# Fitting a minibinder to RimP

The surface this 92-residue minibinder covers on RimP, a ribosome maturation factor from Calditrichota, spans a helix, a neighboring strand and several loops. It mixes hydrophobic side chains, charged residues and exposed backbone.

Target sequence: MNSLEIENKVREIIRPLLEMEQVHLVDLEVRGKSGSRVVNIYADTDLGITLAEITRLTREINDLLDMHDVIPGFYRLNVSSPGVDRPLRELWEFRKNLGRELRVIFRENEQEKELTGKLLAAEEEQILLQVNDEELRIPIASLIKARVQLKW

Starting binder: SKKRLKREKKPVEEYTPAELAQMKGDELVEVAKELIKKVRKVKLSEEERKIAENMIKILEPYLPNPEGGGHLTHSEFVAMLVYLLSYIKKNQ

Here is the predicted structure of the unmutated complex.
């Protein structure tokens, strides 16, 4: 059974669990060869998947894969979140990051502009950033790229 | 499990950001414990030490149990470990 066939079976087996727990399947890949395959599952939630949720989800998926004997031979399972540097695109992704610093690139009057600011609001057609002492409204349609800017 | 392979353990400074990102909570907590020990032994500037101490305070509630520390996201936890790791690599 090749990696794509395994990916499809794993996806179908875990789908009810993910739906019940309101977890988004961001990506799934199977690497390696029979007897040493690695299953990578990338998951997230509307509020941002927590360390606790990843730990529990990993255990539950391992149990499902063992119960159904989906993968021939030995395998390793990794359940992880998408990287923090993944560009934000959908409204739910902006809303889960309210209060965080965002680095945005957007187009205004045919020029690309780059700003970093605190996300104060996310609305259907625009976001509101606080940049220094100013609040700026940026249309979502004008965004080229938006990423969470980590700070500590 | 009967058919599960385990991740090869290695010195924490040898893990890549990609490998850390693939770890589940209990693995990340074990890495965090070792990173904290090593960061406390490395020479850091006053500013670097302050930043590292703040991160350690954020991470500490998770060390007894990854489920008991609060609502820190998995990606945030990983990013803090990557940052601490960079301090170890730069100052050795």
């Amino acid at each position: 059974m090749n990696s794509l066939e395994i990916e499809n079976k794993v996806r179908e087996i875990i789908r009810p669990l993910l739906e019940m727990e309101q977890v988004h399947l961001v990506d799934l890949e199977v690497r390696g060869k029979s007897g040493s395959r690695v299953v990578n599952i990338y998951a997230d939630t509307d509020l941002g998947i927590t360390l606790a949720e990843i730990t529990r989800l990993t255990r539950e998926i391992n149990d499902l894969l063992d119960m159904h004997d989906v993968i021939p031979g030995f395998y390793r399972l990794n359940v992880s979140s998408p990287g923090v540097d993944r560009p934000l695109r959908e409204l739910w992704e902006f809303r889960k990051n309210l209060g965080r610093e965002l680095r945005v690139i957007f187009r205004e009057n045919e020029q690309e502009k780059e700003l970093t600011g605190k996300l104060l609001a996310a609305e259907e057609e625009q976001i509101l950033l606080q940049v220094n002492d100013e609040e700026l409204r940026i249309p979502i349609a004008s965004l080229i790229k938006a990423r969470v800017q980590l700070k500590w | 499990s009967k058919k599960r392979l385990k991740r090869e353990k290695k010195p924490v400074e040898e893990y890549t950001p990609a490998e850390l990102a693939q770890m589940k909570g209990d693995e990340l907590v074990e890495v965090a414990k070792e990173l904290i020990k090593k960061v406390r032994k490395v020479k850091l500037s006053e500013e670097e030490r302050k930043i590292a101490e703040n991160m350690i305070k954020i991470l500490e509630p998770y060390l007894p149990n990854p489920e008991g520390g609060g609502h820190l996201t998995h990606s945030e936890f990983v990013a803090m470990l990557v940052y601490l790791l960079s301090y170890i690599k730069k100052n050795q």

All structures and binding effects here are computed, and none has been tested experimentally. Each trial changes the best design so far and is compared with it.

## Trial 1

Q: Binder A79 rests against target W152. What does A to I at position 79 do?

A: It is predicted to impair binding severely, with no reliable placement of the binder. The branched side chain probably lacks room beside the tryptophan.

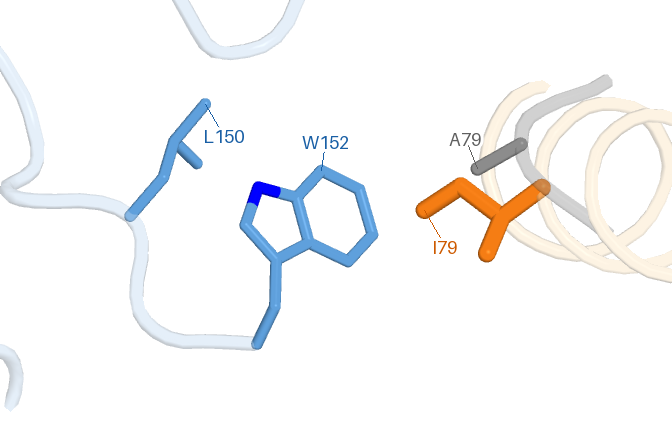
A to I at position 79 near target L150 and W152, with the old side chain gray, the new one orange and target residues blue. In every panel, a dashed line is a polar contact in that particular model; the text goes by what most predictions agree on, which may be fewer bonds.

## Trial 2

Q: Binder D26, in helix 2, grazes target T55. How does D to P at position 26 fare?

A: It is inferior by the score, and its docking is uncertain. Losing the charge or constraining the backbone could be responsible.

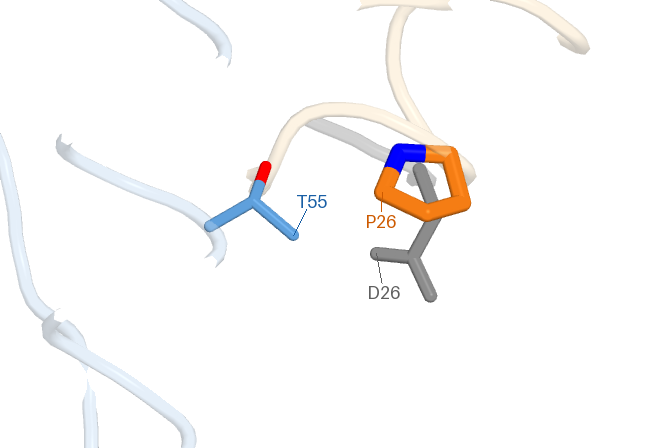
D to P at position 26 beside target T55.

## Trial 3

Q: Binder E76 forms a salt bridge with target R100. What follows from E to I at position 76?

A: The change is predicted to destabilize the complex greatly, and no convincing arrangement emerges. A branched hydrocarbon may suit this polar spot poorly.

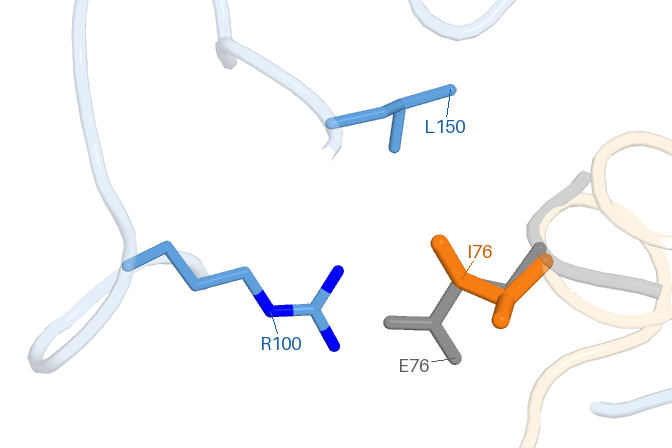
E to I at position 76, overlaid on the earlier pose, near target R100 and L150.

## Trial 4

Q: Binder T73 touches target G48. Binder H74 nestles among target L51, I54, S80 and S81, hydrogen-bonding to S81 and, backbone to backbone, to I49. What about T to S at position 73 with H to Y at position 74?

A: The pair is far inferior by the score and cannot be placed reliably. Tyrosine may overfill the histidine's niche, though neither change is tested alone.

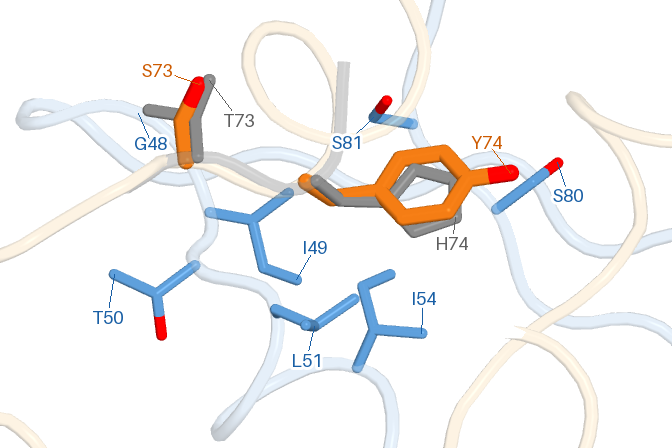
T to S at position 73 and H to Y at position 74, overlaid on the earlier pose, near target G48, L51 and S81.

## Trial 5

Q: Binder K3 pairs with target D69, hydrogen-bonds to the backbone of I71 and Y75, and lies against G73 and Y75. How does K to I at position 3 compare?

A: It is predicted to impair binding, leaving the docking in doubt. Isoleucine cannot supply lysine's salt bridge, a plausible cause.

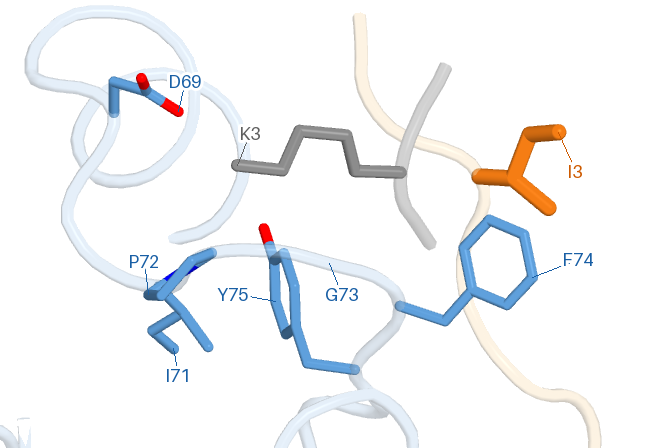
K to I at position 3 near target D69, I71 and Y75.

## Trial 6

Q: Binder M55, in helix 3, leans on target W152. What happens with M to H at position 55?

A: Predicted binding is about the same. H55 finds no stable partner. Binder R4 and K24 gain hydrogen bonds, while the R4 bridge to target D63, the E76 bridge to target R100 and the A79 contact with target W152 disappear. Gains may offset losses.

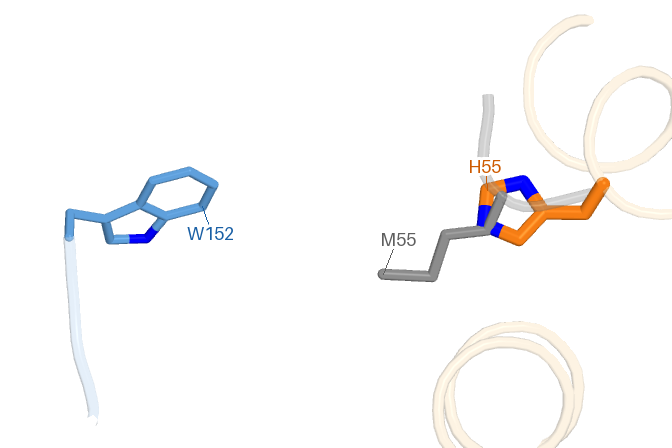
M to H at position 55 beside target W152.

## Trial 7

Q: Binder H74 both contacts target L51 and I54 and hydrogen-bonds to S81. What does H to L at position 74 do?

A: It is predicted to destabilize the complex sharply, with no trustworthy bound position. Together with the tyrosine variant, this suggests that the niche needs histidine's compact, polar ring.

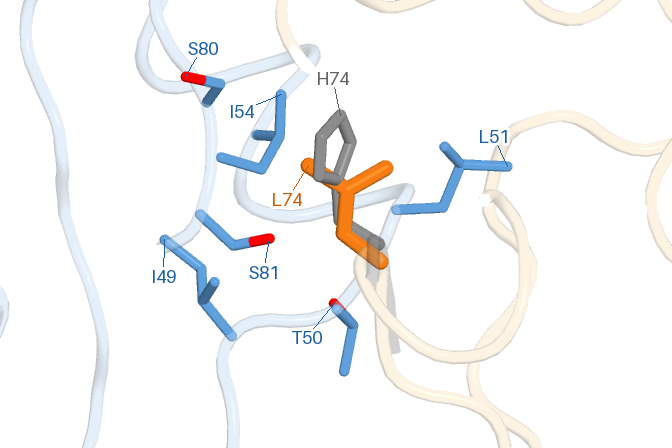
H to L at position 74, overlaid on the earlier pose, near target L51, I54 and S81.

## Trial 8

Q: Target L51 shares a backbone hydrogen bond with binder L72 and touches binder F77. What comes of L to F at position 72 with F to I at position 77?

A: The variant is far inferior by the score, and its placement is unresolved. The fit around target L51 probably suffers, through either change or both.

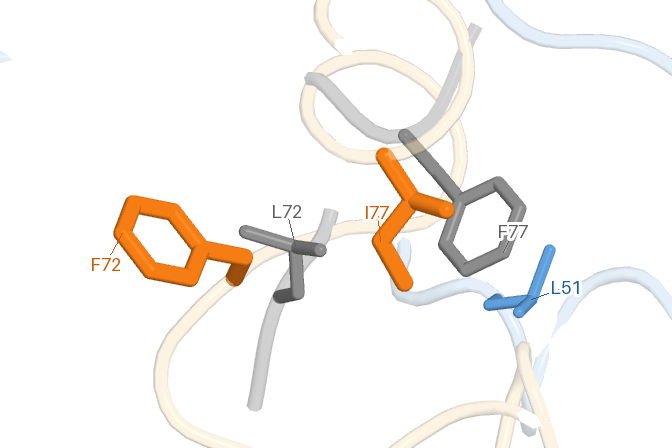
L to F at position 72 and F to I at position 77, overlaid on the earlier pose, beside target L51.

## Trial 9

Q: Binder Q22 touches target N78, and binder L72 bonds to the backbone of target L51. What about Q to S at position 22 with L to F at position 72?

A: This pair is predicted to impair binding. S22 still touches target N78, but F72 loses the backbone bond. Binder L5, R7 and H74 also shed contacts. Phenylalanine may displace its loop, although serine could contribute.

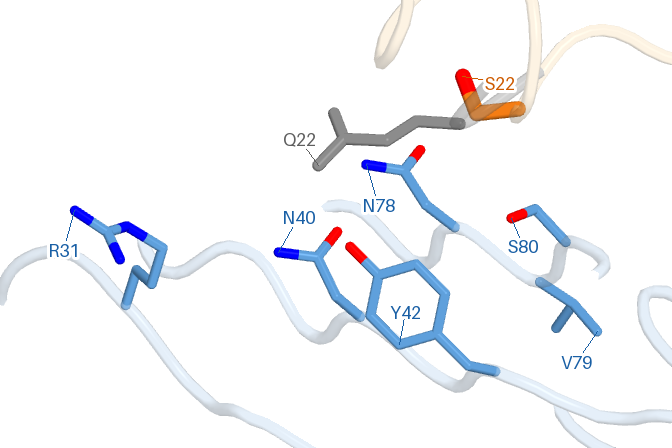
Q to S at position 22 near target Y42, N78 and S80.

## Trial 10

Q: Binder R4 lies against target N62 and Y75 and bridges to D63 and D66. Binder R7 hydrogen-bonds to target N78, near the like-charged R76. How do R to I at position 4 and R to L at position 7 fare?

A: The variant is level by the score. I4 still touches target N62 and Y75, while target R76 meets binder L7 and pairs with binder E27. Relieving repulsion may compensate for the lost polar contacts.

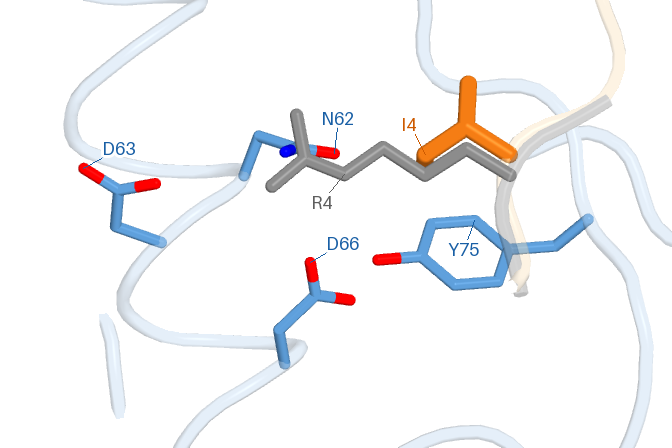
R to I at position 4 near target N62, D63, D66 and Y75.

## Trial 11

Q: Binder M80 and Y83, in helix 4, both contact target W152. What follows from M to E at position 80 with Y to F at position 83?

A: The changes are predicted to destabilize the complex, and no dependable docking results. A charge against the tryptophan may be costly, but its effect is not isolated.

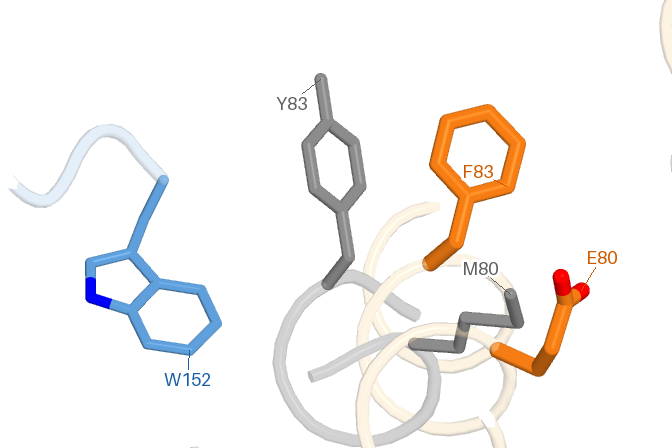
M to E at position 80 and Y to F at position 83 beside target W152.

## Trial 12

Q: Binder Q22 and L72 meet target N78 and L51, respectively. What happens with Q to I at position 22 and L to M at position 72?

A: Predicted stability hardly moves. I22 only brushes target Y42, N78 and S80, and M72 keeps the backbone bond. Flexible methionine may fit this loop more easily than phenylalanine.

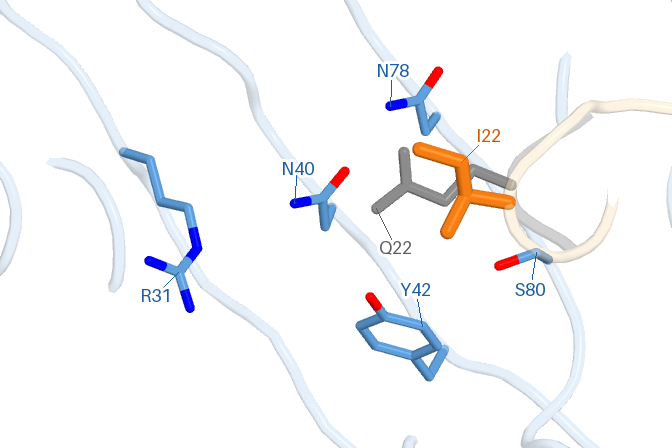
Q to I at position 22 near target Y42, N78 and S80.

## Trial 13

Q: Binder Y62 rests on target L51, and binder A79 on target W152. How does Y to Q at position 62 with A to L at position 79 compare?

A: It is inferior by the score, with uncertain placement. Crowding at position 79 would agree with the isoleucine result, though losing the aromatic ring may also matter.

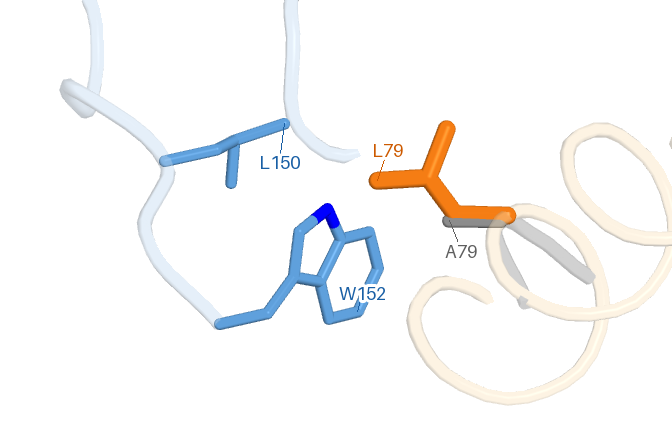
A to L at position 79 near target L150 and W152.

## Trial 14

Q: The starting binder is still the best design so far, and its loop residue K24 touches target T58. What does K to D at position 24 do?

A: It is predicted to improve binding greatly and is carried forward. D24 still touches target T58, and binder D26 gains a salt bridge with target R59. Binder R4 leaves target D63 and D66 for L77, and binder L5 loses target S36. Reversing the charge probably suits this stretch of target helix, which carries R56 and R59.

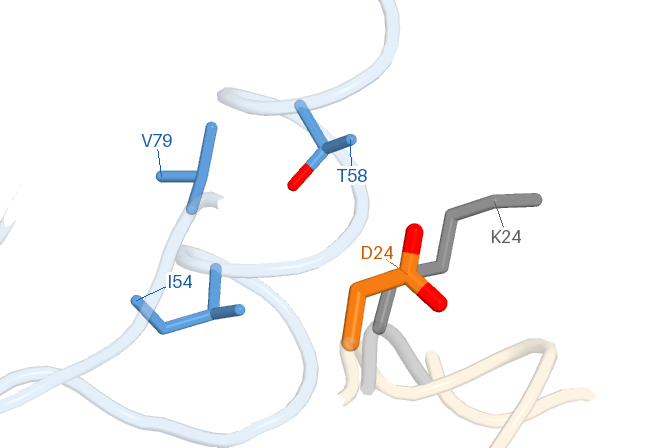
K to D at position 24 near target I54, T58 and V79.

## Trial 15

Q: Binder A21, in helix 1, skims target S80, while binder Y83 lies against target W152. What comes of A to N at position 21 with Y to Q at position 83?

A: The pair is superior by the score, and both changes are kept. N21 hydrogen-bonds to the backbone of target S81, Q83 scarcely reaches target W152, and binder S75 now meets target G83. The new bond may explain the gain, but the changes are not separated.

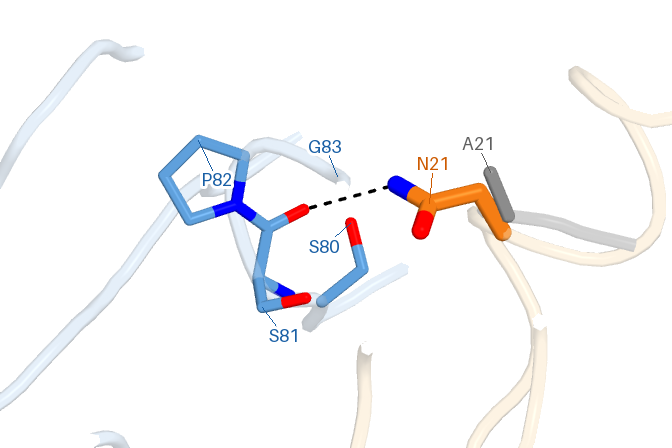
A to N at position 21 near target S80, S81 and G83.

## Trial 16

Q: Binder L5 lies along target F74 and Y75, sharing a backbone hydrogen bond with the latter. What about L to E at position 5?

A: Predicted binding is essentially unchanged, so leucine stays. E5 retains the bond and the contact with target F74, suggesting that backbone matters more here than side chain.

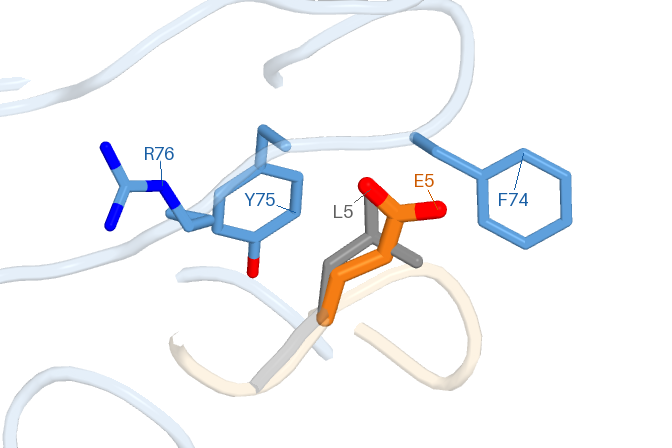
L to E at position 5 near target F74, Y75 and R76.

## Trial 17

Q: Binder R4 now touches target Y75 and L77, bonding to the latter's backbone. Binder E67 touches target A52 and T55 and bridges to R56 and R59. How do R to M at position 4 and E to Q at position 67 fare?

A: The variant is comparable by the score and is not adopted. M4 rests on target N62 and Y75, and Q67 on target A52. The contacts do not explain why losing the salt bridges costs so little.

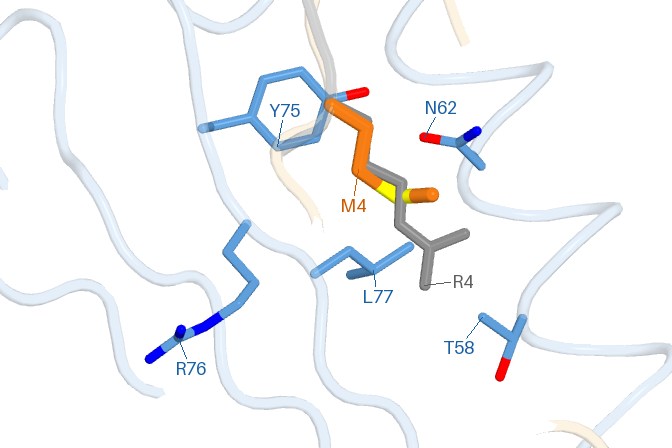
R to M at position 4 near target N62, Y75 and L77.

## What RimP wants from a binder

Best design overall: SKKRLKREKKPVEEYTPAELNQMDGDELVEVAKELIKKVRKVKLSEEERKIAENMIKILEPYLPNPEGGGHLTHSEFVAMLVQLLSYIKKNQ

It carries N21, D24 and Q83, and is far superior to the start by the score.

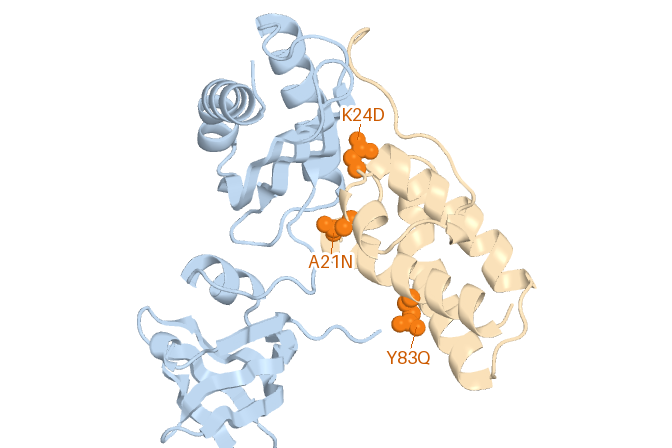
The final complex, with the target pale blue, the binder pale orange and side chains that differ from the start as orange spheres.

The predictions favor histidine at binder position 74, beside target S81, and aspartate over lysine at position 24, near the target's arginine-bearing helix. They also favor keeping binder K3, D26 and E76 opposite complementary charges, and a small alanine at position 79 against target W152.

Evidence from paired changes is less direct. It supports binder Y62 and F77 around target L51, leucine or methionine at position 72, methionine at position 80, and N21 together with Q83. Binder positions 4, 5, 7, 55 and 67 tolerate the changes tried.

The predictions argue against bulk at position 79, proline at 26, isoleucine at 3 or 76, leucine at 74, and probably tyrosine at 74 or phenylalanine at 72.